A tryptophan in a loop near the C terminus marks one edge of the binding site on this target, a KTSC domain-containing protein from unclassified Candidatus Hydrogenedentes. From there, the site runs across a largely nonpolar helical surface to another loop.

The target, possibly one domain of the full protein: MKTTAMASLKRITSAQMEAEHQALLRAFVYDAEGNTLTLHIRYPYEVDLDTIQTPSDLLGQVHHLSMKAWMTNVHLHFFIQRVCEIKEWNIYR

The starting design, a 76-residue minibinder that meets it with two helices: NLLQEAFKKALDVMLPALSFVQEIKEGLEKELEENPDLSEEERAEMIEGFEDLKEYVMDYAYEKALEILEEAAKQQ

Folding the sequences together gives this model.
């Protein structure tokens, strides 16, 4: 039953990764009407995506957010991914 | 696409800097937890030193990342 045990372990790992991804999605709330991305990490912190027009603007926001005591690397990586997805910027495609 | 590659390179400067700063922060937090007898002044000095290090590292990384983007924009 080694194959069955390995398949079960793989499913558990995949479920844990999916749960972590869903938690990140819940923590990052996009409001299309206001074009804002609100980060619910320690308290609601709103980012106006209209202030991010270029990749240079995104780096400035990453730099700024990195200074927040409540920010983590996981959340900053996801912030970059989400902004690029919303802006349709092709850094991951 | 030249700008897309530059953007990836710029992130490759900033993201390792973030990881480095996070490792130092975790080490500081552990040190503070393991030394409960430190005075409030000693704790504040350690935290201030970390904040100074973080600012220096992230400012340097950001400046270099911006240089990468600026150079690519000149070539476009």

The structures here are computed, so read every effect on binding as a prediction, not a measurement. Each step mutates the current lead, the best binder up to that point.

## Step 1: Gln4→Leu

Predicted affinity increases with Gln4→Leu. Near the start of the binder's first helix, glutamine only grazes target Asn90, whereas leucine rests against target Trp89 and Ile91. Better nonpolar contact with this loop probably accounts for the gain, although nearby contacts shift too: binder Leu3 reaches target Pro55, and binder Phe7 leaves Trp89. This variant becomes the current lead.

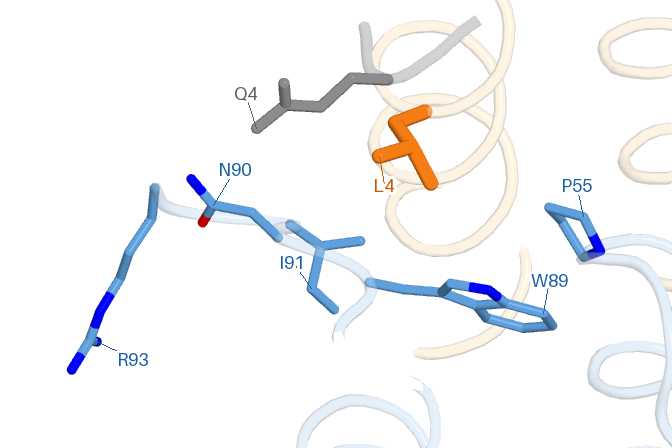
Gln4→Leu, with the old side chain in gray, the new one in orange, and target residues including Trp89, Asn90 and Ile91 in blue. In every panel, a dashed line is a polar contact in that particular model; the text follows the consensus of the predictions, so the two can differ.

## Step 2: Met14→Glu/Ala65→Val

The calculation strongly disfavors Met14→Glu/Ala65→Val. In the current lead, Met14 on the first helix lies against target Leu59 and His63, and Ala65 on the second also meets Leu59. The variant cannot be placed reliably on the target. Burying a charge may be costly, or the branched valine may crowd the interface, but the pair leaves these possibilities unresolved.

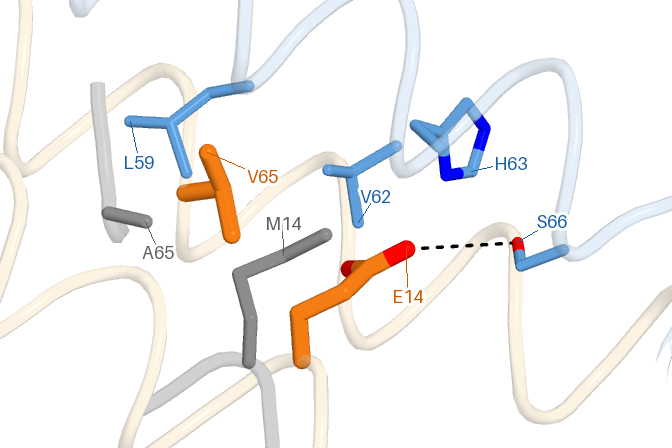
Met14→Glu/Ala65→Val beside target Leu59, Val62, His63 and Ser66.

## Step 3: Tyr62→Leu/Leu69→Phe

With Tyr62→Leu/Leu69→Phe, predicted affinity decreases sharply. Both positions lie on the binder's second helix, where Tyr62 covers target Leu59, Gly60 and His63, and Leu69 meets target Pro55, Ser56 and Leu59. No dependable bound arrangement emerges for the variant. Glycine leaves a flat patch on a helix that may suit a ring better than leucine, though the extra bulk at binder position 69 could also be responsible.

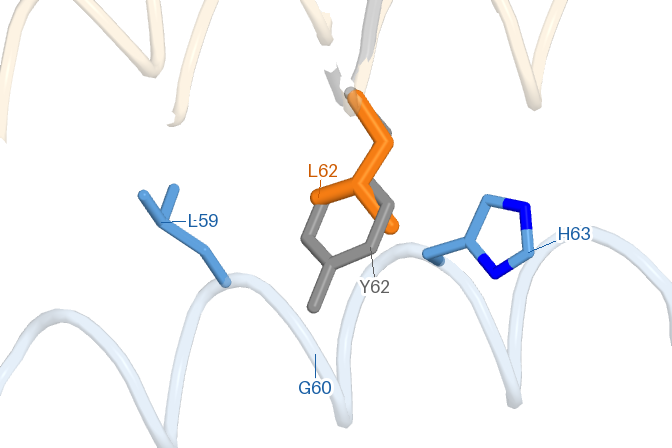
Tyr62→Leu with target Leu59, Gly60 and His63.

## Step 4: Leu4→Phe/Leu11→Phe

Leu4→Phe/Leu11→Phe is heavily disfavored by the calculation. Binder residue 4 keeps target Ile91 but trades Trp89 for Asn90. Binder residue 11, previously against target Ile80, now also reaches Leu58, Leu59 and Val62, while the backbone hydrogen bond from binder Leu18 to target Asn73 disappears. More contact need not mean a better fit: the larger rings may disturb how the first helix sits.

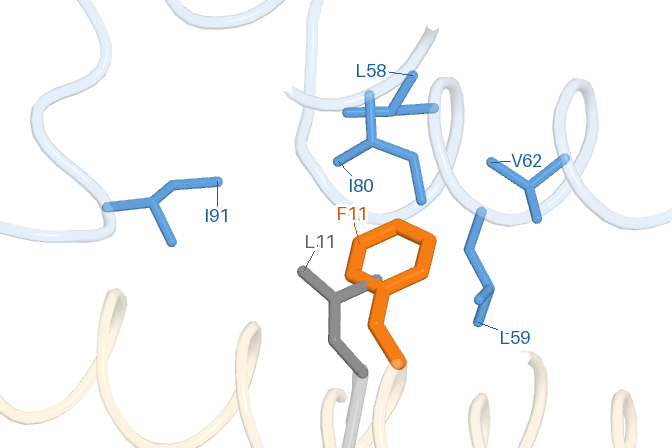
Leu11→Phe among target Leu58, Leu59, Val62 and Ile80.

## Step 5: Leu18→Met/Glu55→Leu

Predicted affinity decreases for Leu18→Met/Glu55→Leu. Methionine preserves both the backbone hydrogen bond to target Asn73 and the contact with target Leu76. On the second helix, the new leucine settles against target Met67, which glutamate hardly reached. Binder Leu3 loses target Pro55, but the contacts offer no clear explanation for the result.

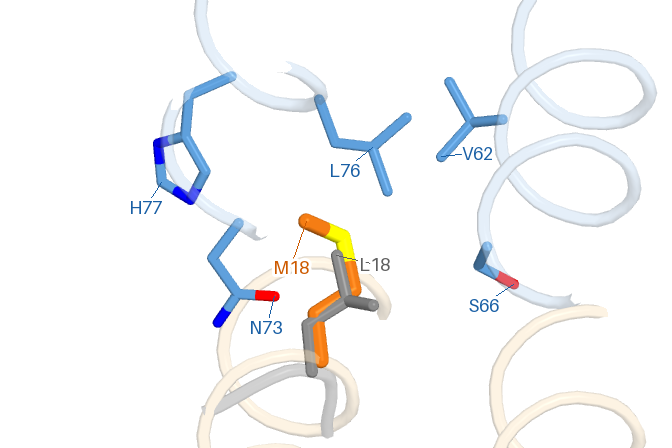
Leu18→Met near target Ser66, Asn73 and Leu76.

## Step 6: Leu3→Trp/Leu69→Trp

The calculation disfavors Leu3→Trp/Leu69→Trp. Binder residue 3 keeps target Pro55 and adds Trp89. Binder residue 69 keeps target Pro55 and Ser56 but gives up Leu59, which binder Leu11 now touches. These bulky, rigid rings may fit the area around Pro55 less comfortably than the leucines do.

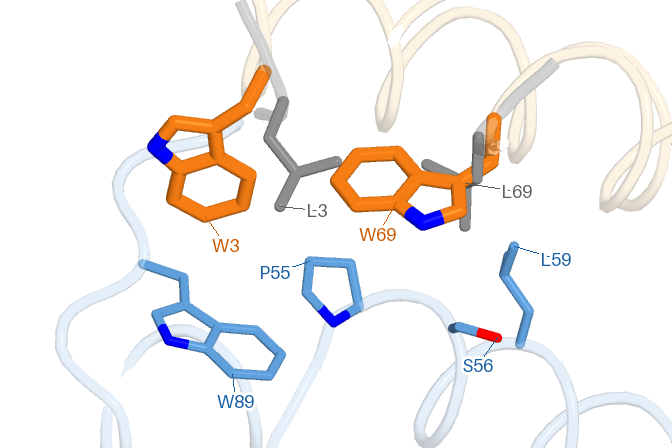
Leu3→Trp/Leu69→Trp around target Pro55, Ser56, Leu59 and Trp89.

## Step 7: Phe7→Gln/Ala65→Ile

A large decrease in predicted affinity follows Phe7→Gln/Ala65→Ile. Binder Phe7 occupies a hydrophobic patch formed by target Pro55, Leu58 and Ile91, while binder Ala65 adjoins target Leu59. The variant's position is too uncertain to assign contacts. A polar amide plausibly suits that patch poorly, and isoleucine may need more room than alanine leaves.

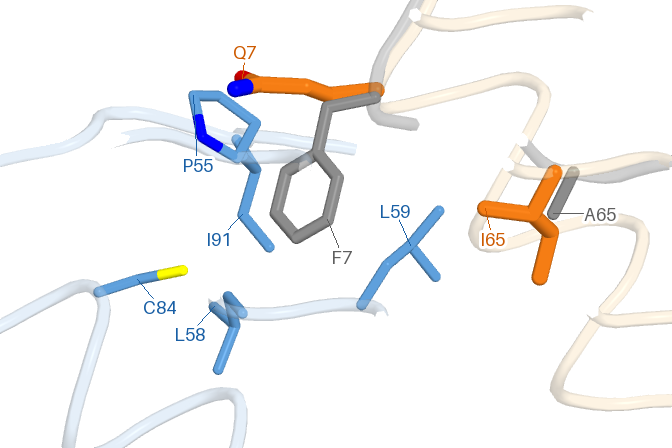
Phe7→Gln/Ala65→Ile laid onto the current lead's pose, with target Pro55, Leu58, Leu59 and Ile91.

## Step 8: Leu11→Thr/Met58→Ser

Leu11→Thr/Met58→Ser lowers predicted affinity. Binder Leu11 and Met58 sit against target Ile80 and Met67, respectively, and their shorter, more polar replacements scarcely reach those partners. Binder Leu18 also loses target Leu76 and its backbone hydrogen bond to Asn73. Although binder Phe7 and Leu15 pick up Ile80, this apparently fails to replace the lost hydrophobic packing.

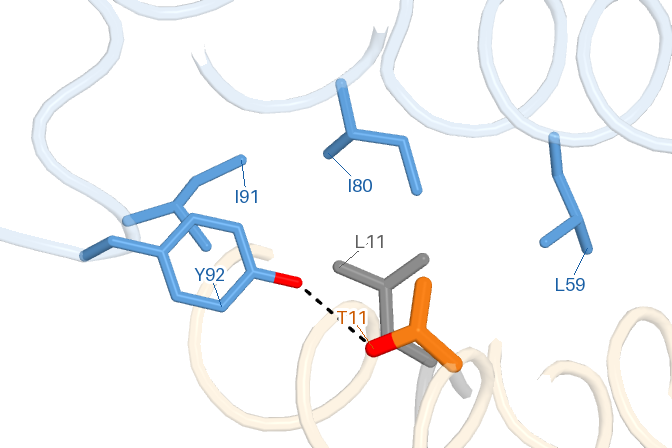
Leu11→Thr with target Leu59, Ile80 and Ile91.

## Step 9: Lys54→Ala

On its own, Lys54→Ala is disfavored by the calculation. This second-helix lysine lies along target Met67 and donates a hydrogen bond to the backbone of target Ser66. Alanine loses the bond and only brushes Met67. Lysine probably suits the spot because it offers a hydrocarbon stem for the methionine and an amino group for a backbone carbonyl.

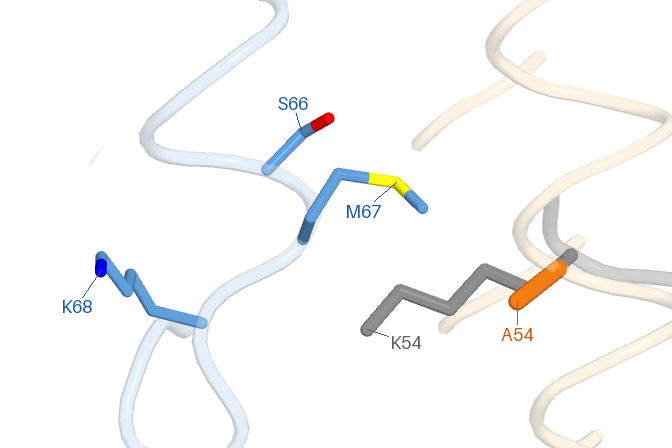
Lys54→Ala beside target Ser66, Met67 and Lys68.

## Step 10: Leu3→Ala/Tyr62→Phe

Predicted affinity decreases steeply with Leu3→Ala/Tyr62→Phe. Shortening binder residue 3 removes its contact with target Pro55, while phenylalanine retains tyrosine's contacts with target Leu59, Gly60 and His63. The lost packing or the missing hydroxyl could matter, but such modest contact changes do not explain the size of the drop.

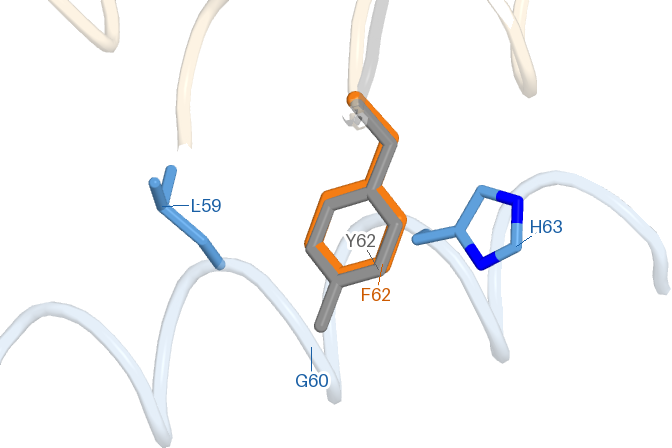
Tyr62→Phe against target Leu59, Gly60 and His63.

## Step 11: Phe7→Leu/Glu26→Ala

The calculation favors Phe7→Leu/Glu26→Ala. Binder residue 7 stays on target Pro55 and exchanges Leu58 and Ile91 for Trp89. Further along, binder Leu11 gains target Val62, and binder Leu15 gains target Leu76 and a backbone hydrogen bond to Asn73, while binder Leu18 loses its own.

A smaller side chain that remains hydrophobic may let the helix settle differently. Binder residue 26 has no lasting target contact in either form, yet alanine could help by stabilizing the helix. Both mutations join Leu4 in the current lead.

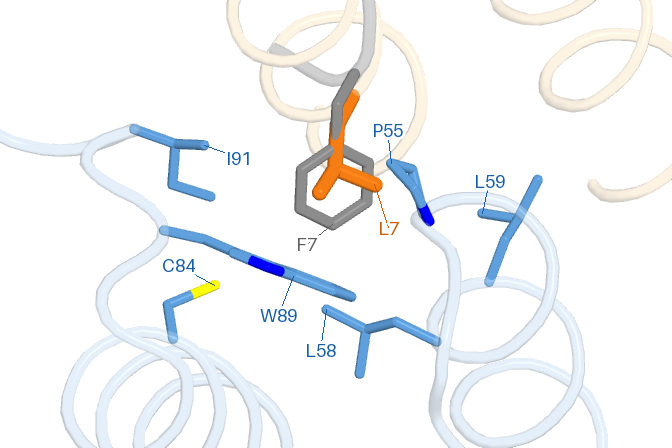
Phe7→Leu among target Pro55, Leu58, Trp89 and Ile91.

## Step 12: Tyr62→Asp/Ala65→Asn

Tyr62→Asp/Ala65→Asn greatly decreases predicted affinity. Aspartate keeps target His63 but loses the ring's contacts with Leu59 and Gly60, and asparagine makes only glancing contact with Leu59, where alanine had nestled. The binder's first helix also loses backbone hydrogen bonds to target Asn73. Replacing nonpolar cover over Leu59 with strongly polar groups is a likely cause.

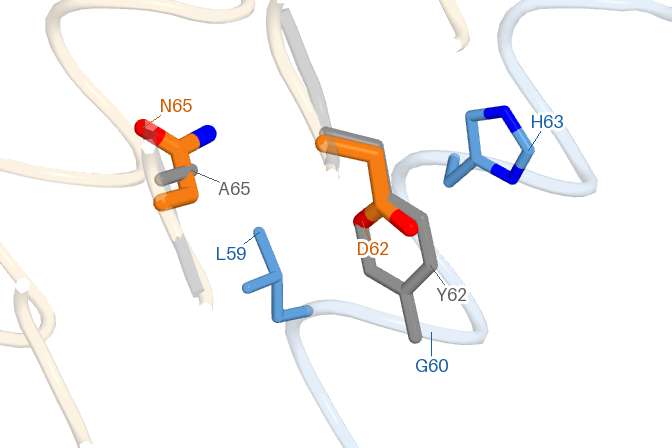
Tyr62→Asp/Ala65→Asn with target Leu59, Gly60 and His63.

## Step 13: Lys8→Ala/Asp59→Gly

Predicted affinity is essentially unchanged by Lys8→Ala/Asp59→Gly. Binder residue 8 keeps target Ile91 but loses Tyr92, and glycine removes the hydrogen bond from binder Asp59 to target His63. That bond may contribute little because water can satisfy the same groups, although the mutations could also offset each other. Neither is carried forward.

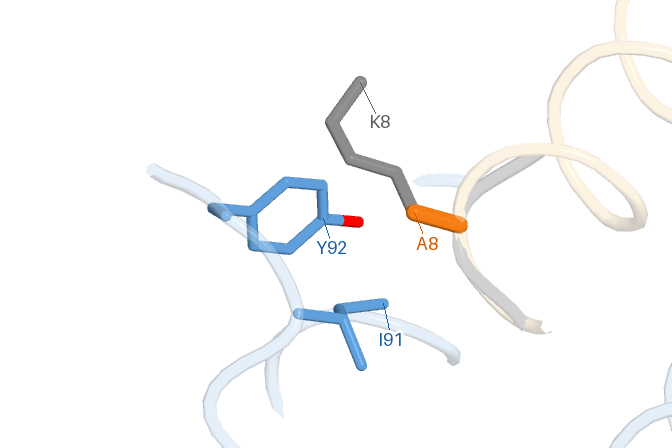
Lys8→Ala next to target Ile91 and Tyr92.

## Step 14: Lys8→Ile/Ala10→Val

Lys8→Ile/Ala10→Val is disfavored by the calculation. Isoleucine retains target Ile91 without Tyr92, and valine, despite its size, touches target Leu59 less than alanine does. Binder Leu7, Leu11 and Leu15 lose target Trp89, Val62 and Ile80, respectively. Both new side chains branch close to the backbone, a shape that helices accommodate less readily, which may unsettle this face.

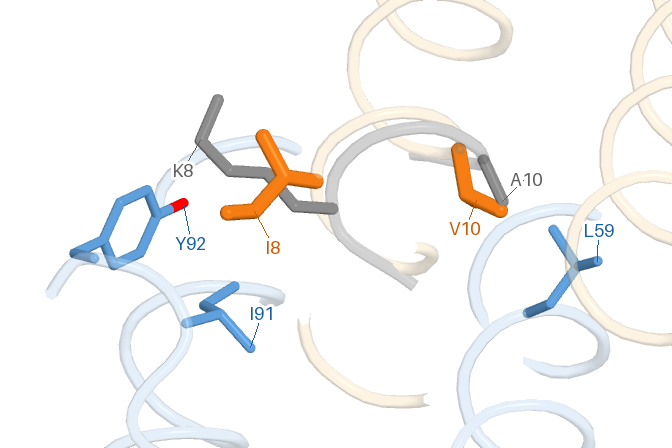
Lys8→Ile/Ala10→Val near target Leu59, Ile91 and Tyr92.

## Step 15: Leu18→Phe/Ser19→Ala

With Leu18→Phe/Ser19→Ala, predicted affinity increases. Phenylalanine keeps leucine's contacts with target Ser66, Asn73 and Leu76 and extends to Met71 and Thr72 in the target loop. Binder residues 15 and 19 lose their backbone hydrogen bonds to Asn73, while binder Leu7 and Leu11 gain target Leu59. The ring plausibly fills spare room beside the loop, and alanine may strengthen the helix. The pair enters the current lead together.

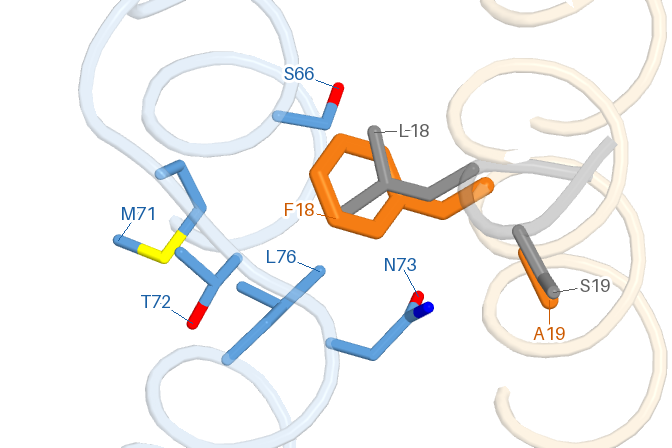
Leu18→Phe/Ser19→Ala with target Ser66, Met71, Thr72, Asn73 and Leu76.

## Step 16: Leu4→Lys

Leu4→Lys leaves predicted affinity about level. Lysine keeps target Ile91 and exchanges Trp89 for Asn90, while binder Met14 gains target Leu59. Its hydrocarbon stem may stand in for leucine, suggesting that reaching Ile91, which the original glutamine did not, matters more here than touching Trp89. The current lead keeps Leu4.

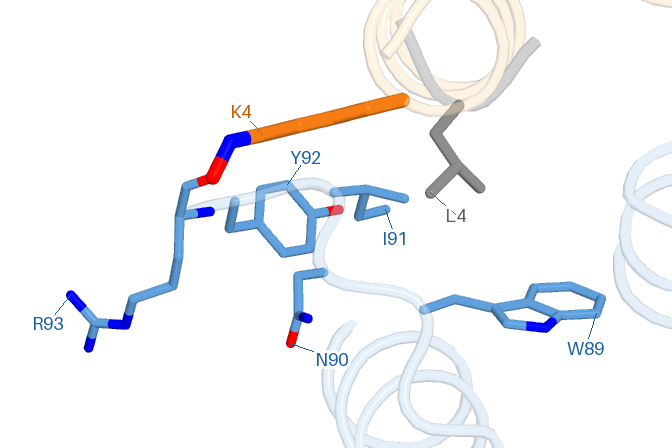
Leu4→Lys beside target Trp89, Asn90 and Ile91.

## The resulting design

The best design is the one from step 15. It carries Gln4→Leu/Phe7→Leu/Leu18→Phe/Ser19→Ala/Glu26→Ala, is strongly favored over the start by the calculation, and has a confidently modeled interface.

Its sequence: NLLLEALKKALDVMLPAFAFVQEIKAGLEKELEENPDLSEEERAEMIEGFEDLKEYVMDYAYEKALEILEEAAKQQ

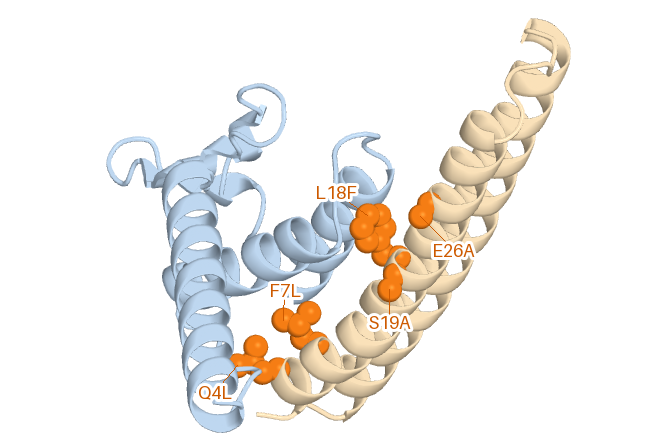
The whole final complex, with the target in pale blue, the binder in pale orange, and side chains that differ from the start as orange spheres.

## What the target wants from a binder

The predictions favor a mostly aliphatic stripe along the binder's first helix. Position 4 should reach target Ile91, with leucine or lysine. Binder Leu7 fits among target Pro55, Leu58, Leu59, Trp89 and Ile91, binder Leu11 and Leu15 cover target Ile80, and binder Met14 meets target Val62 and His63. A ring at binder position 18, tested together with Ala19, is favored beside target Met71 and Thr72.

On the second helix, the predictions favor keeping Tyr62 over target Leu59, Gly60 and His63, a small Ala65, and Leu69 beside target Pro55. Long side chains at binder positions 54 and 58 cover target Met67, with Lys54 also bonding to the target backbone.

The calculation disfavors shortening binder Lys54, as well as variants with polar replacements at binder positions 7, 11, 14, 58, 62 or 65, large rings at 3, 4, 11 or 69, or valine or isoleucine at 8, 10 or 65. Apart from Lys54, these warnings come from paired mutations, so the blame at any single position remains uncertain.